Antibody Fv design review: LAMTOR5

The target was vertebrate LAMTOR5, a subunit of the Ragulator complex, which takes part in amino acid signalling at the lysosome.

Target sequence: MESVLEKHLDDTMKSPGVMGVLCTDSHGLNLGSRGTLTEKHAGVVSVLAAQATQLSPDPMDVPVVCLESDNGNILIMKHSDITVAMHKVSS

Starting Fv: VH: QVQLVQSGGEVKKPGASVKVSCKASGYTYLNAQISWVRQAPGQGLEWMGWIQMVFGFTKYAQKVQGRVSMTIDTHTSTANMELRSLRSDDTAVYYCAKFMGSSGIRSPNYNKDVWGQGTTVTVSS VL: DVVMTQSPLSLPVTLGQPASISCRSSQSLLHSNGNSFLSWFQQRPGQSPRRLIYKASNRDSGVPDRFSGSGSGTDFTLKISRVEAEDVGVYYCMQSSQFPLTFGGGTKVEIK

Folding the sequences together gives this model.
Amino acid sequence: MESVLEKHLDDTMKSPGVMGVLCTDSHGLNLGSRGTLTEKHAGVVSVLAAQATQLSPDPMDVPVVCLESDNGNILIMKHSDITVAMHKVSS
Amino acid sequence: QVQLVQSGGEVKKPGASVKVSCKASGYTYLNAQISWVRQAPGQGLEWMGWIQMVFGFTKYAQKVQGRVSMTIDTHTSTANMELRSLRSDDTAVYYCAKFMGSSGIRSPNYNKDVWGQGTTVTVSS
Amino acid sequence: DVVMTQSPLSLPVTLGQPASISCRSSQSLLHSNGNSFLSWFQQRPGQSPRRLIYKASNRDSGVPDRFSGSGSGTDFTLKISRVEAEDVGVYYCMQSSQFPLTFGGGTKVEIK
């Protein structure tokens, strides 16, 4: 489980334009991070994803939260019992 | 206006593989799960799986688990479905589709599904 | 897997008359939020499918109001209040409450 997660984080960081990645559980516990996203962001990321899900209560239509800035975009999505955030260069 | 455009039809022999592409246009990938649905001649619809276009999360139907791979190319906004070890009963029209869901932060047109035009895959000896 | 059973398999109808299609699921599609995750699709001859109804009773954008969906839990109905020539095709229900997503076997609507 944990080694599979660590490999996923490493693979995500290899994707073009990805500067950071973070995975949390449903309570905001940091499960792992790489690059520009760190454990300090885990709580906020988890809360944003949970609140965004309330805007789309359909279990098959989970929203992606996108925070756009001059420093790139932070994309956040809840998937099952974990939340994943990714910091990417602006396209 | 979102469109899904699929690659052209293919004729394959048993045991080969096929890769069907599905290019999204007029679309931001912030909110897409692309399903793959197939339809054998004269038959109903069968869901094969889906892929999330931002994070690449996949879910496959058990019947095709082990033979199917779904991937994304975020540079081209393209979803790909590869089906390996083809059999004659894999002959079908393959659709990619986006099932739009409930309320949210989308435009007034958000409650409308989008389907590709279909890709005919024929598997024959 | 959730089995979706449609009836009838073939439905010949007279233009201007109502039509009714039934769909039953082997497991409840009712979510704790009160929604039943059941969709209806139309496939006209030679075309890709098109969703008509989502969450049992909600019409998609651009779908004529002669189409209506009803039901909850395990029993669902699609009604066409007055059938038009363009309504010919095959209609499918689909559940999206759990994986894998599953379709009913289809109901072919024809003008007699």

The site combined a loop, around Asp58, Pro59, Met60 and Asp61, with a largely hydrophobic strand surface including Leu75, Met77, Val84 and Met86. Binder residues are marked HC (heavy chain) or LC (light chain) and numbered sequentially along each chain; unmarked residues belong to the target. All structures and outcomes here were computed, and no binding was measured. Each step was compared with the reference, the best design up to that point.

Step 1. On a quick pass, tyrosine in place of LC His31 seemed to help predicted binding. The histidine, in CDR-L1, had made no consistent contact, whereas the tyrosine lay against Pro57 and Pro59. Aromatic faces pair well with proline rings, which probably contributed. HC Gln33 and LC Asn33 also gained hydrogen bonds to the backbone of Met60 and Pro57, respectively. This design became the reference.

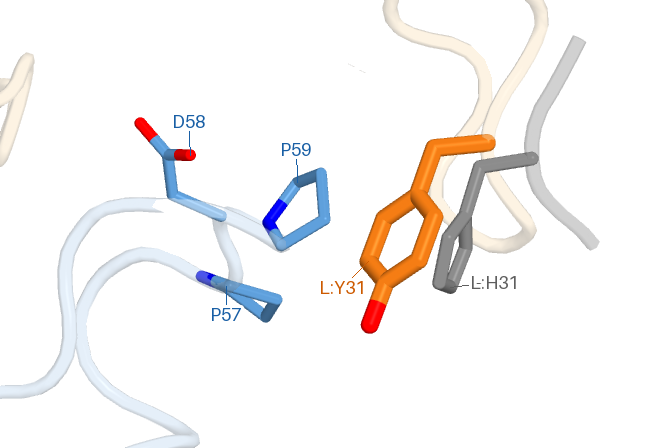
Tyrosine in place of LC His31 near Pro57, Asp58 and Pro59, with the old side chain gray, the new one orange and target residues blue. The close-ups each come from a single predicted structure, whose polar contacts are dashed; the description keeps to bonds found in a majority of the models.

Step 2. The substitution of glycine in place of HC Ser103 reduced predicted affinity. This CDR-H3 position went from grazing Ser56 to grazing Asp61, and LC Tyr31 lost its contact with Pro57. Such marginal contacts explained little, though the serine may have helped shape the loop. The serine was kept.

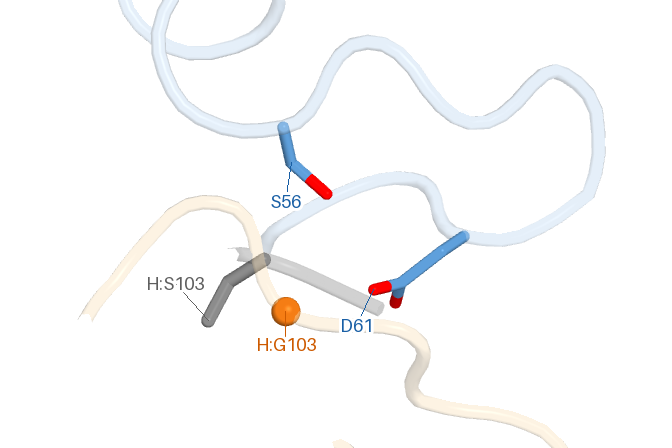
Glycine in place of HC Ser103, with Ser56 and Asp61.

Step 3. Once glutamine stood in place of HC Phe55, the modelled interaction was severely undermined. The phenylalanine, in CDR-H2, had nestled among Leu75, Ile76, Met77, Val84 and Met86. The variant could not be placed reliably, so its contacts were unknown, but a polar amide would be a poor substitute for a ring on that greasy surface. The reference stood.

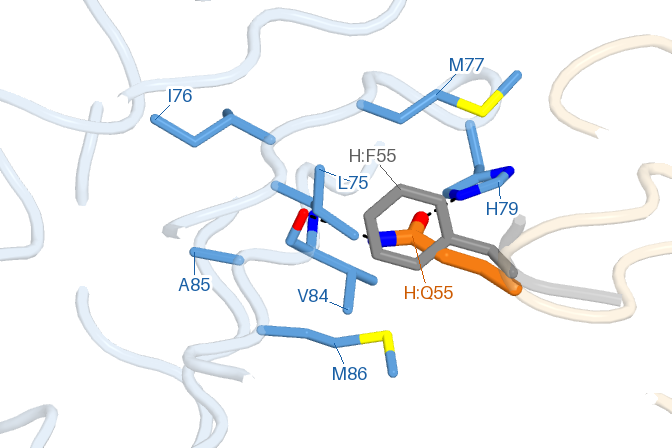
Glutamine in place of HC Phe55, with Leu75, Ile76, Met77, Val84 and Met86 among the target residues drawn.

Step 4. With glutamine in place of HC Ser103, predicted binding went down. The longer side chain rested against Asp61, where the serine had only brushed Ser56, yet the added contact brought no benefit. Since both a smaller and a larger residue fared worse, the serine may have suited the local conformation of CDR-H3, and it stayed.

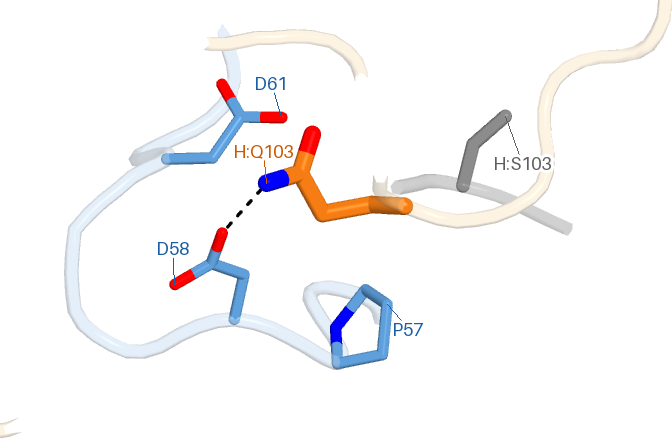
Glutamine in place of HC Ser103 near Pro57, Asp58 and Asp61, with the old binder laid onto the new pose.

Step 5. With phenylalanine adopted in place of HC Gln52, the target was predicted to be held far more weakly. The CDR-H2 glutamine had leaned on Met77, and the variant gave no dependable pose. Although methionine often welcomes an aromatic neighbour, a rigid ring may not have fitted where HC Phe55 and HC Phe57 already met the same residue. The glutamine was retained.

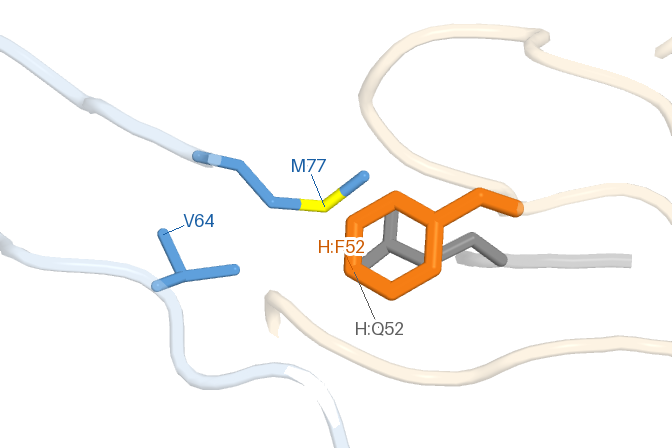
Phenylalanine in place of HC Gln52, with Val64 and Met77.

Step 6. Tyrosine in place of LC Phe37 seemed, at first look, to hurt predicted binding badly. The CDR-L1 phenylalanine had sat against Asp58 and Pro59, and the variant's position on the target was too uncertain to interpret. The only addition was a hydroxyl, so the ring tip may have lacked room or a polar partner. The substitution was dropped.

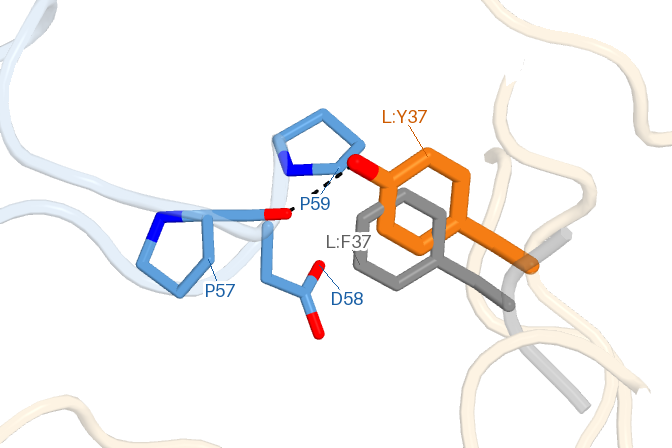
Tyrosine in place of LC Phe37, with Pro57, Asp58 and Pro59.

Step 7. The paired substitutions of arginine in place of HC Gln33 and tyrosine in place of LC Phe99 enhanced predicted affinity. The arginine, in CDR-H1, kept the hydrogen bond to the Met60 backbone, and the tyrosine, in CDR-L3, kept the ring contact with Met60, while HC Trp50 lost touch with that residue. Positive charge could suit this acidic loop, but the contacts did not explain the gain, and neither substitution was tested alone. Both entered the reference.

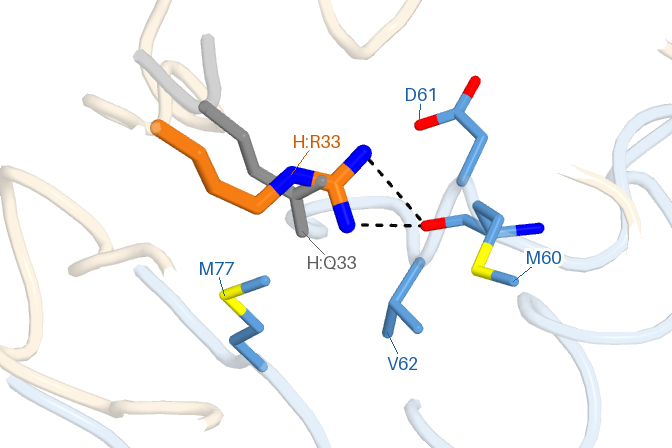
Arginine in place of HC Gln33, with Met60, Asp61, Val62 and Met77.

Step 8. Once tryptophan was put in place of HC Phe57, the computed interaction was weakened. Both rings met Met77, His79 and Val84 from CDR-H2, but HC Leu30 lost Val64 and HC Asn31 lost its hydrogen bond to Asp61. The bulkier indole may have shifted the heavy chain enough to loosen CDR-H1. The reference was unchanged.

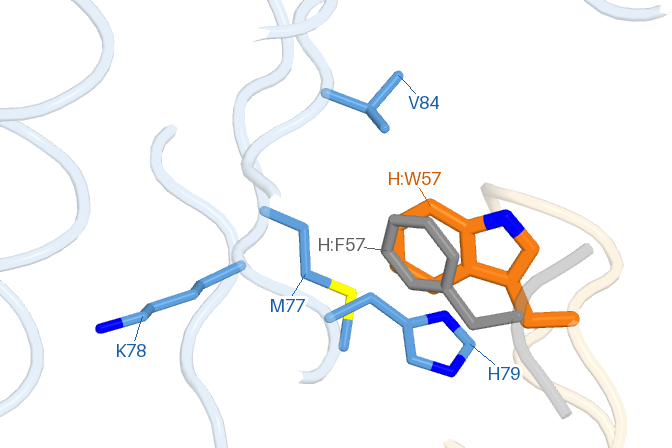
Tryptophan in place of HC Phe57, with Met77, Lys78, His79 and Val84.

Step 9. With leucine in place of LC Ser97, predicted binding went up. Either residue at this CDR-L3 position only skimmed Pro59 and Met60, but LC Lys55, in CDR-L2, now formed a salt bridge with Asp58. The benefit was therefore probably indirect, perhaps from settling the light chain against the target loop. The leucine was carried forward.

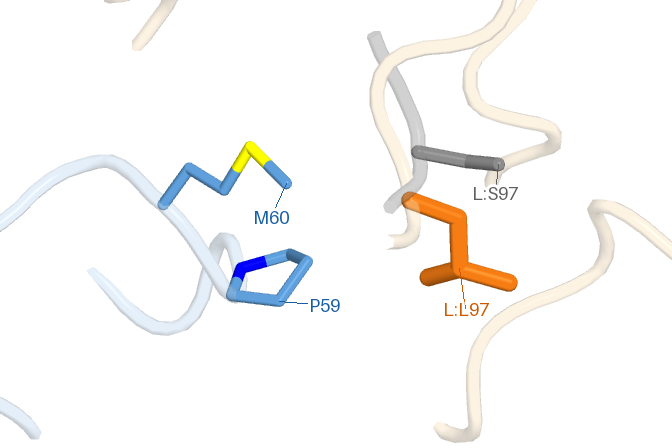
Leucine in place of LC Ser97, with Pro59 and Met60.

Step 10. When proline was adopted in place of LC Leu101, the model had the target held more weakly. Proline preserved this CDR-L3 contact with Met60, but HC Met100 lost Met60 and HC Leu30 lost Val64. The short, constrained ring may have reshaped the pocket that the two chains formed around the methionine. The leucine remained.

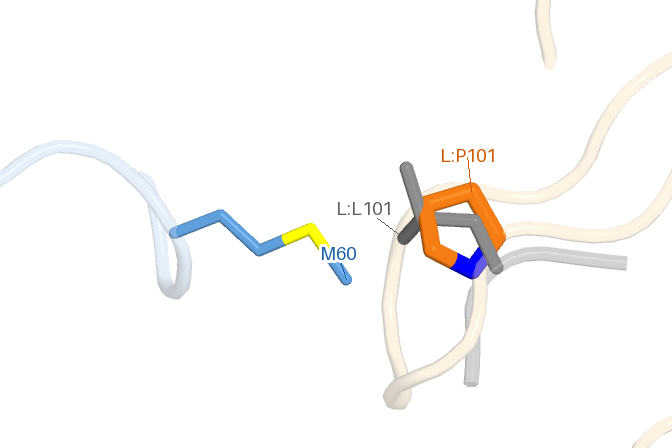
Proline in place of LC Leu101, with Met60.

Step 11. On a quick pass, tyrosine in place of HC Leu30 together with glycine in place of HC Ser107 seemed about neutral for predicted binding. The CDR-H1 tyrosine kept the leucine's contacts with Val64 and Cys66, reached Leu75 and hydrogen-bonded to Asn73, but HC Asn31 lost its bond to Asp61. Neither residue at HC position 107, in CDR-H3, engaged the target consistently. Gains and losses may have cancelled, though the two substitutions could not be judged separately. Neither was kept.

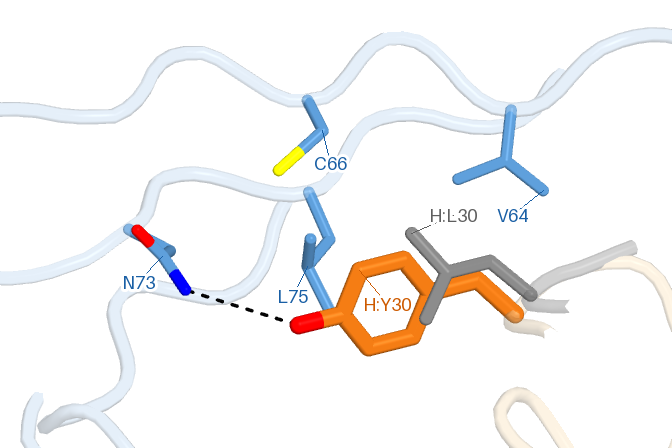
Tyrosine in place of HC Leu30, with Val64, Cys66, Asn73 and Leu75.

Step 12. The substitution of tyrosine in place of HC Phe55 sharply reduced predicted affinity. The tyrosine hydrogen-bonded to the Leu75 backbone and still touched Met77, Val84 and Met86, but gave up nonpolar contact with Val64, Leu75 and Ile76. HC Leu30 gained Leu75 and HC Thr74 bonded to Ser15, while HC Phe57 lost Met77, HC Asn31 lost Asp61, and the salt bridge from LC Lys55 to Asp58 disappeared. Accommodating the hydroxyl apparently disturbed the wider interface; together with the glutamine result, this suggested a need for a wholly nonpolar side chain. The phenylalanine stayed.

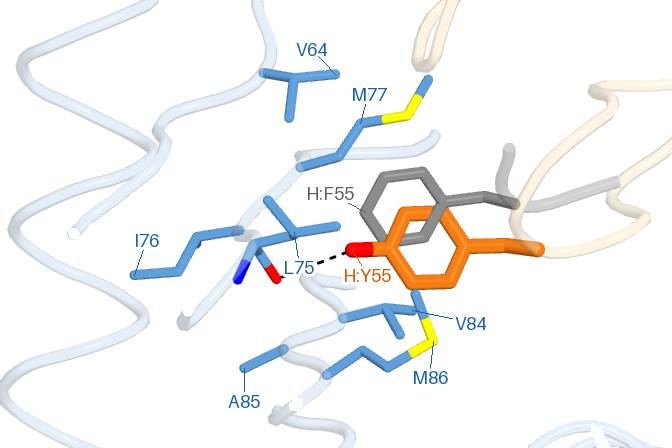
Tyrosine in place of HC Phe55, with Val64, Leu75, Ile76, Met77, Val84 and Met86 among the target residues drawn.

Step 13. Once leucine stood in place of HC Phe57, the predicted interaction was undermined. Leucine kept His79 and Val84 but exchanged Met77 for His8, to which the HC Phe55 backbone also formed a hydrogen bond. As tryptophan had also fared worse, phenylalanine's size and flat shape seemed to matter beyond hydrophobicity alone. The reference held.

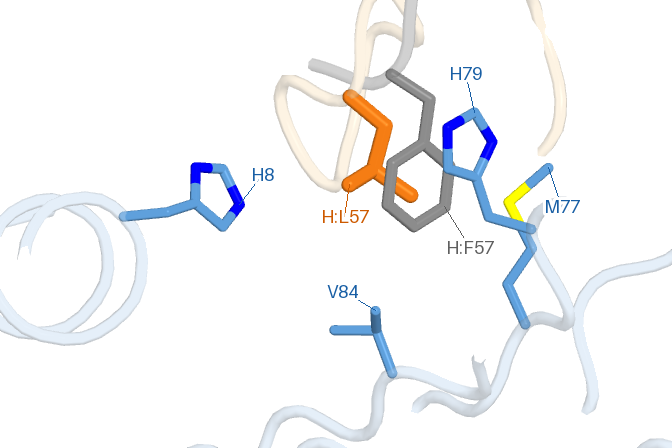
Leucine in place of HC Phe57, with His8, Met77, His79 and Val84.

Step 14. With tyrosine in place of HC Phe57 and glycine in place of LC Ser96, predicted binding fell steeply. The tyrosine retained Met77, His79 and Val84 and added a hydrogen bond to the Met77 backbone, while the CDR-L3 glycine, like the serine, only grazed Met60. These contacts did not account for the drop. Burying a hydroxyl or loosening CDR-L3 could have been responsible, and both substitutions were discarded.

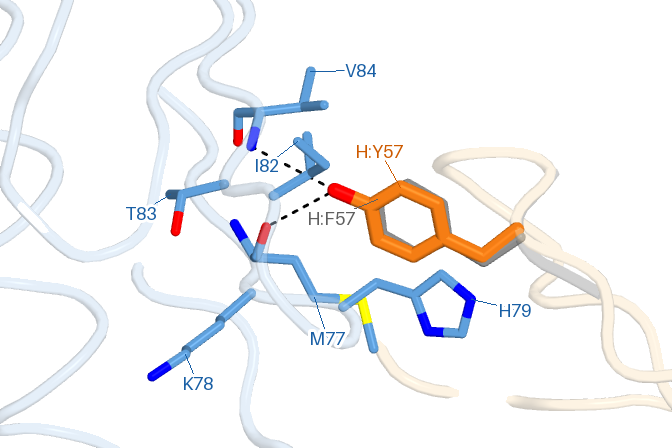
Tyrosine in place of HC Phe57, with Met77, His79 and Val84 among the target residues drawn.

Step 15. With valine adopted in place of LC Tyr31, the target was expected to be held more weakly. The tyrosine had covered Pro59, which valine scarcely reached, and LC Leu101 lost its contact with Met60. Given histidine's poorer showing too, the position seemed to need the reach of a larger ring. The tyrosine was kept.

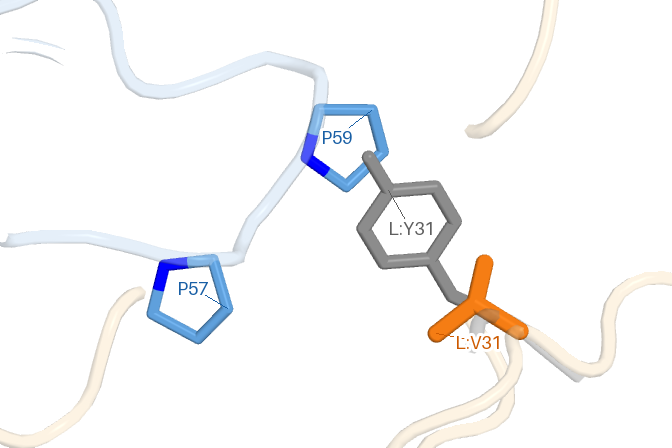
Valine in place of LC Tyr31, with Pro57 and Pro59.

The best design overall came from step 9 and carried HC Arg33, LC Tyr31, LC Leu97 and LC Tyr99. Its predicted binding was far better than that of the starting Fv, although confidence in the modelled interface was only moderate.

Final Fv: VH: QVQLVQSGGEVKKPGASVKVSCKASGYTYLNARISWVRQAPGQGLEWMGWIQMVFGFTKYAQKVQGRVSMTIDTHTSTANMELRSLRSDDTAVYYCAKFMGSSGIRSPNYNKDVWGQGTTVTVSS VL: DVVMTQSPLSLPVTLGQPASISCRSSQSLLYSNGNSFLSWFQQRPGQSPRRLIYKASNRDSGVPDRFSGSGSGTDFTLKISRVEAEDVGVYYCMQSLQYPLTFGGGTKVEIK

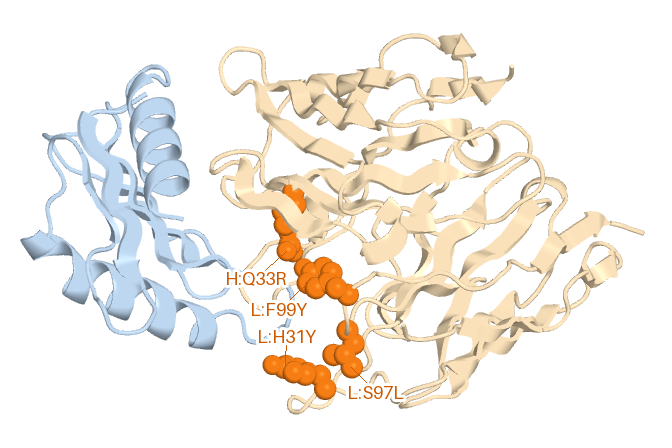
The whole final complex, with the target pale blue, the binder pale orange and side chains that differ from the start as orange spheres.

On the strand surface, the predictions favored phenylalanine at HC 55, against Val64, Leu75, Ile76, Met77, Val84 and Met86, and at HC 57, against Met77, His79 and Val84, with the flexible HC Gln52 alongside. On the loop, they favored aromatic LC Tyr31 and LC Phe37 at Pro59, and a largely hydrophobic enclosure of Met60 by HC Met100, LC Tyr99 and LC Leu101. Polar support came from HC Arg33 at the Met60 backbone, HC Asn31 at Asp61 and LC Lys55 at Asp58, the last appearing alongside LC Leu97.

The predictions disfavored polar groups at HC 55, a hydroxyl on LC Phe37, a phenyl ring at HC 52, resizing HC Phe57 or HC Ser103, valine at LC 31 and proline at LC 101. New hydrogen bonds did not by themselves signal better predicted binding, particularly where existing contacts were lost elsewhere.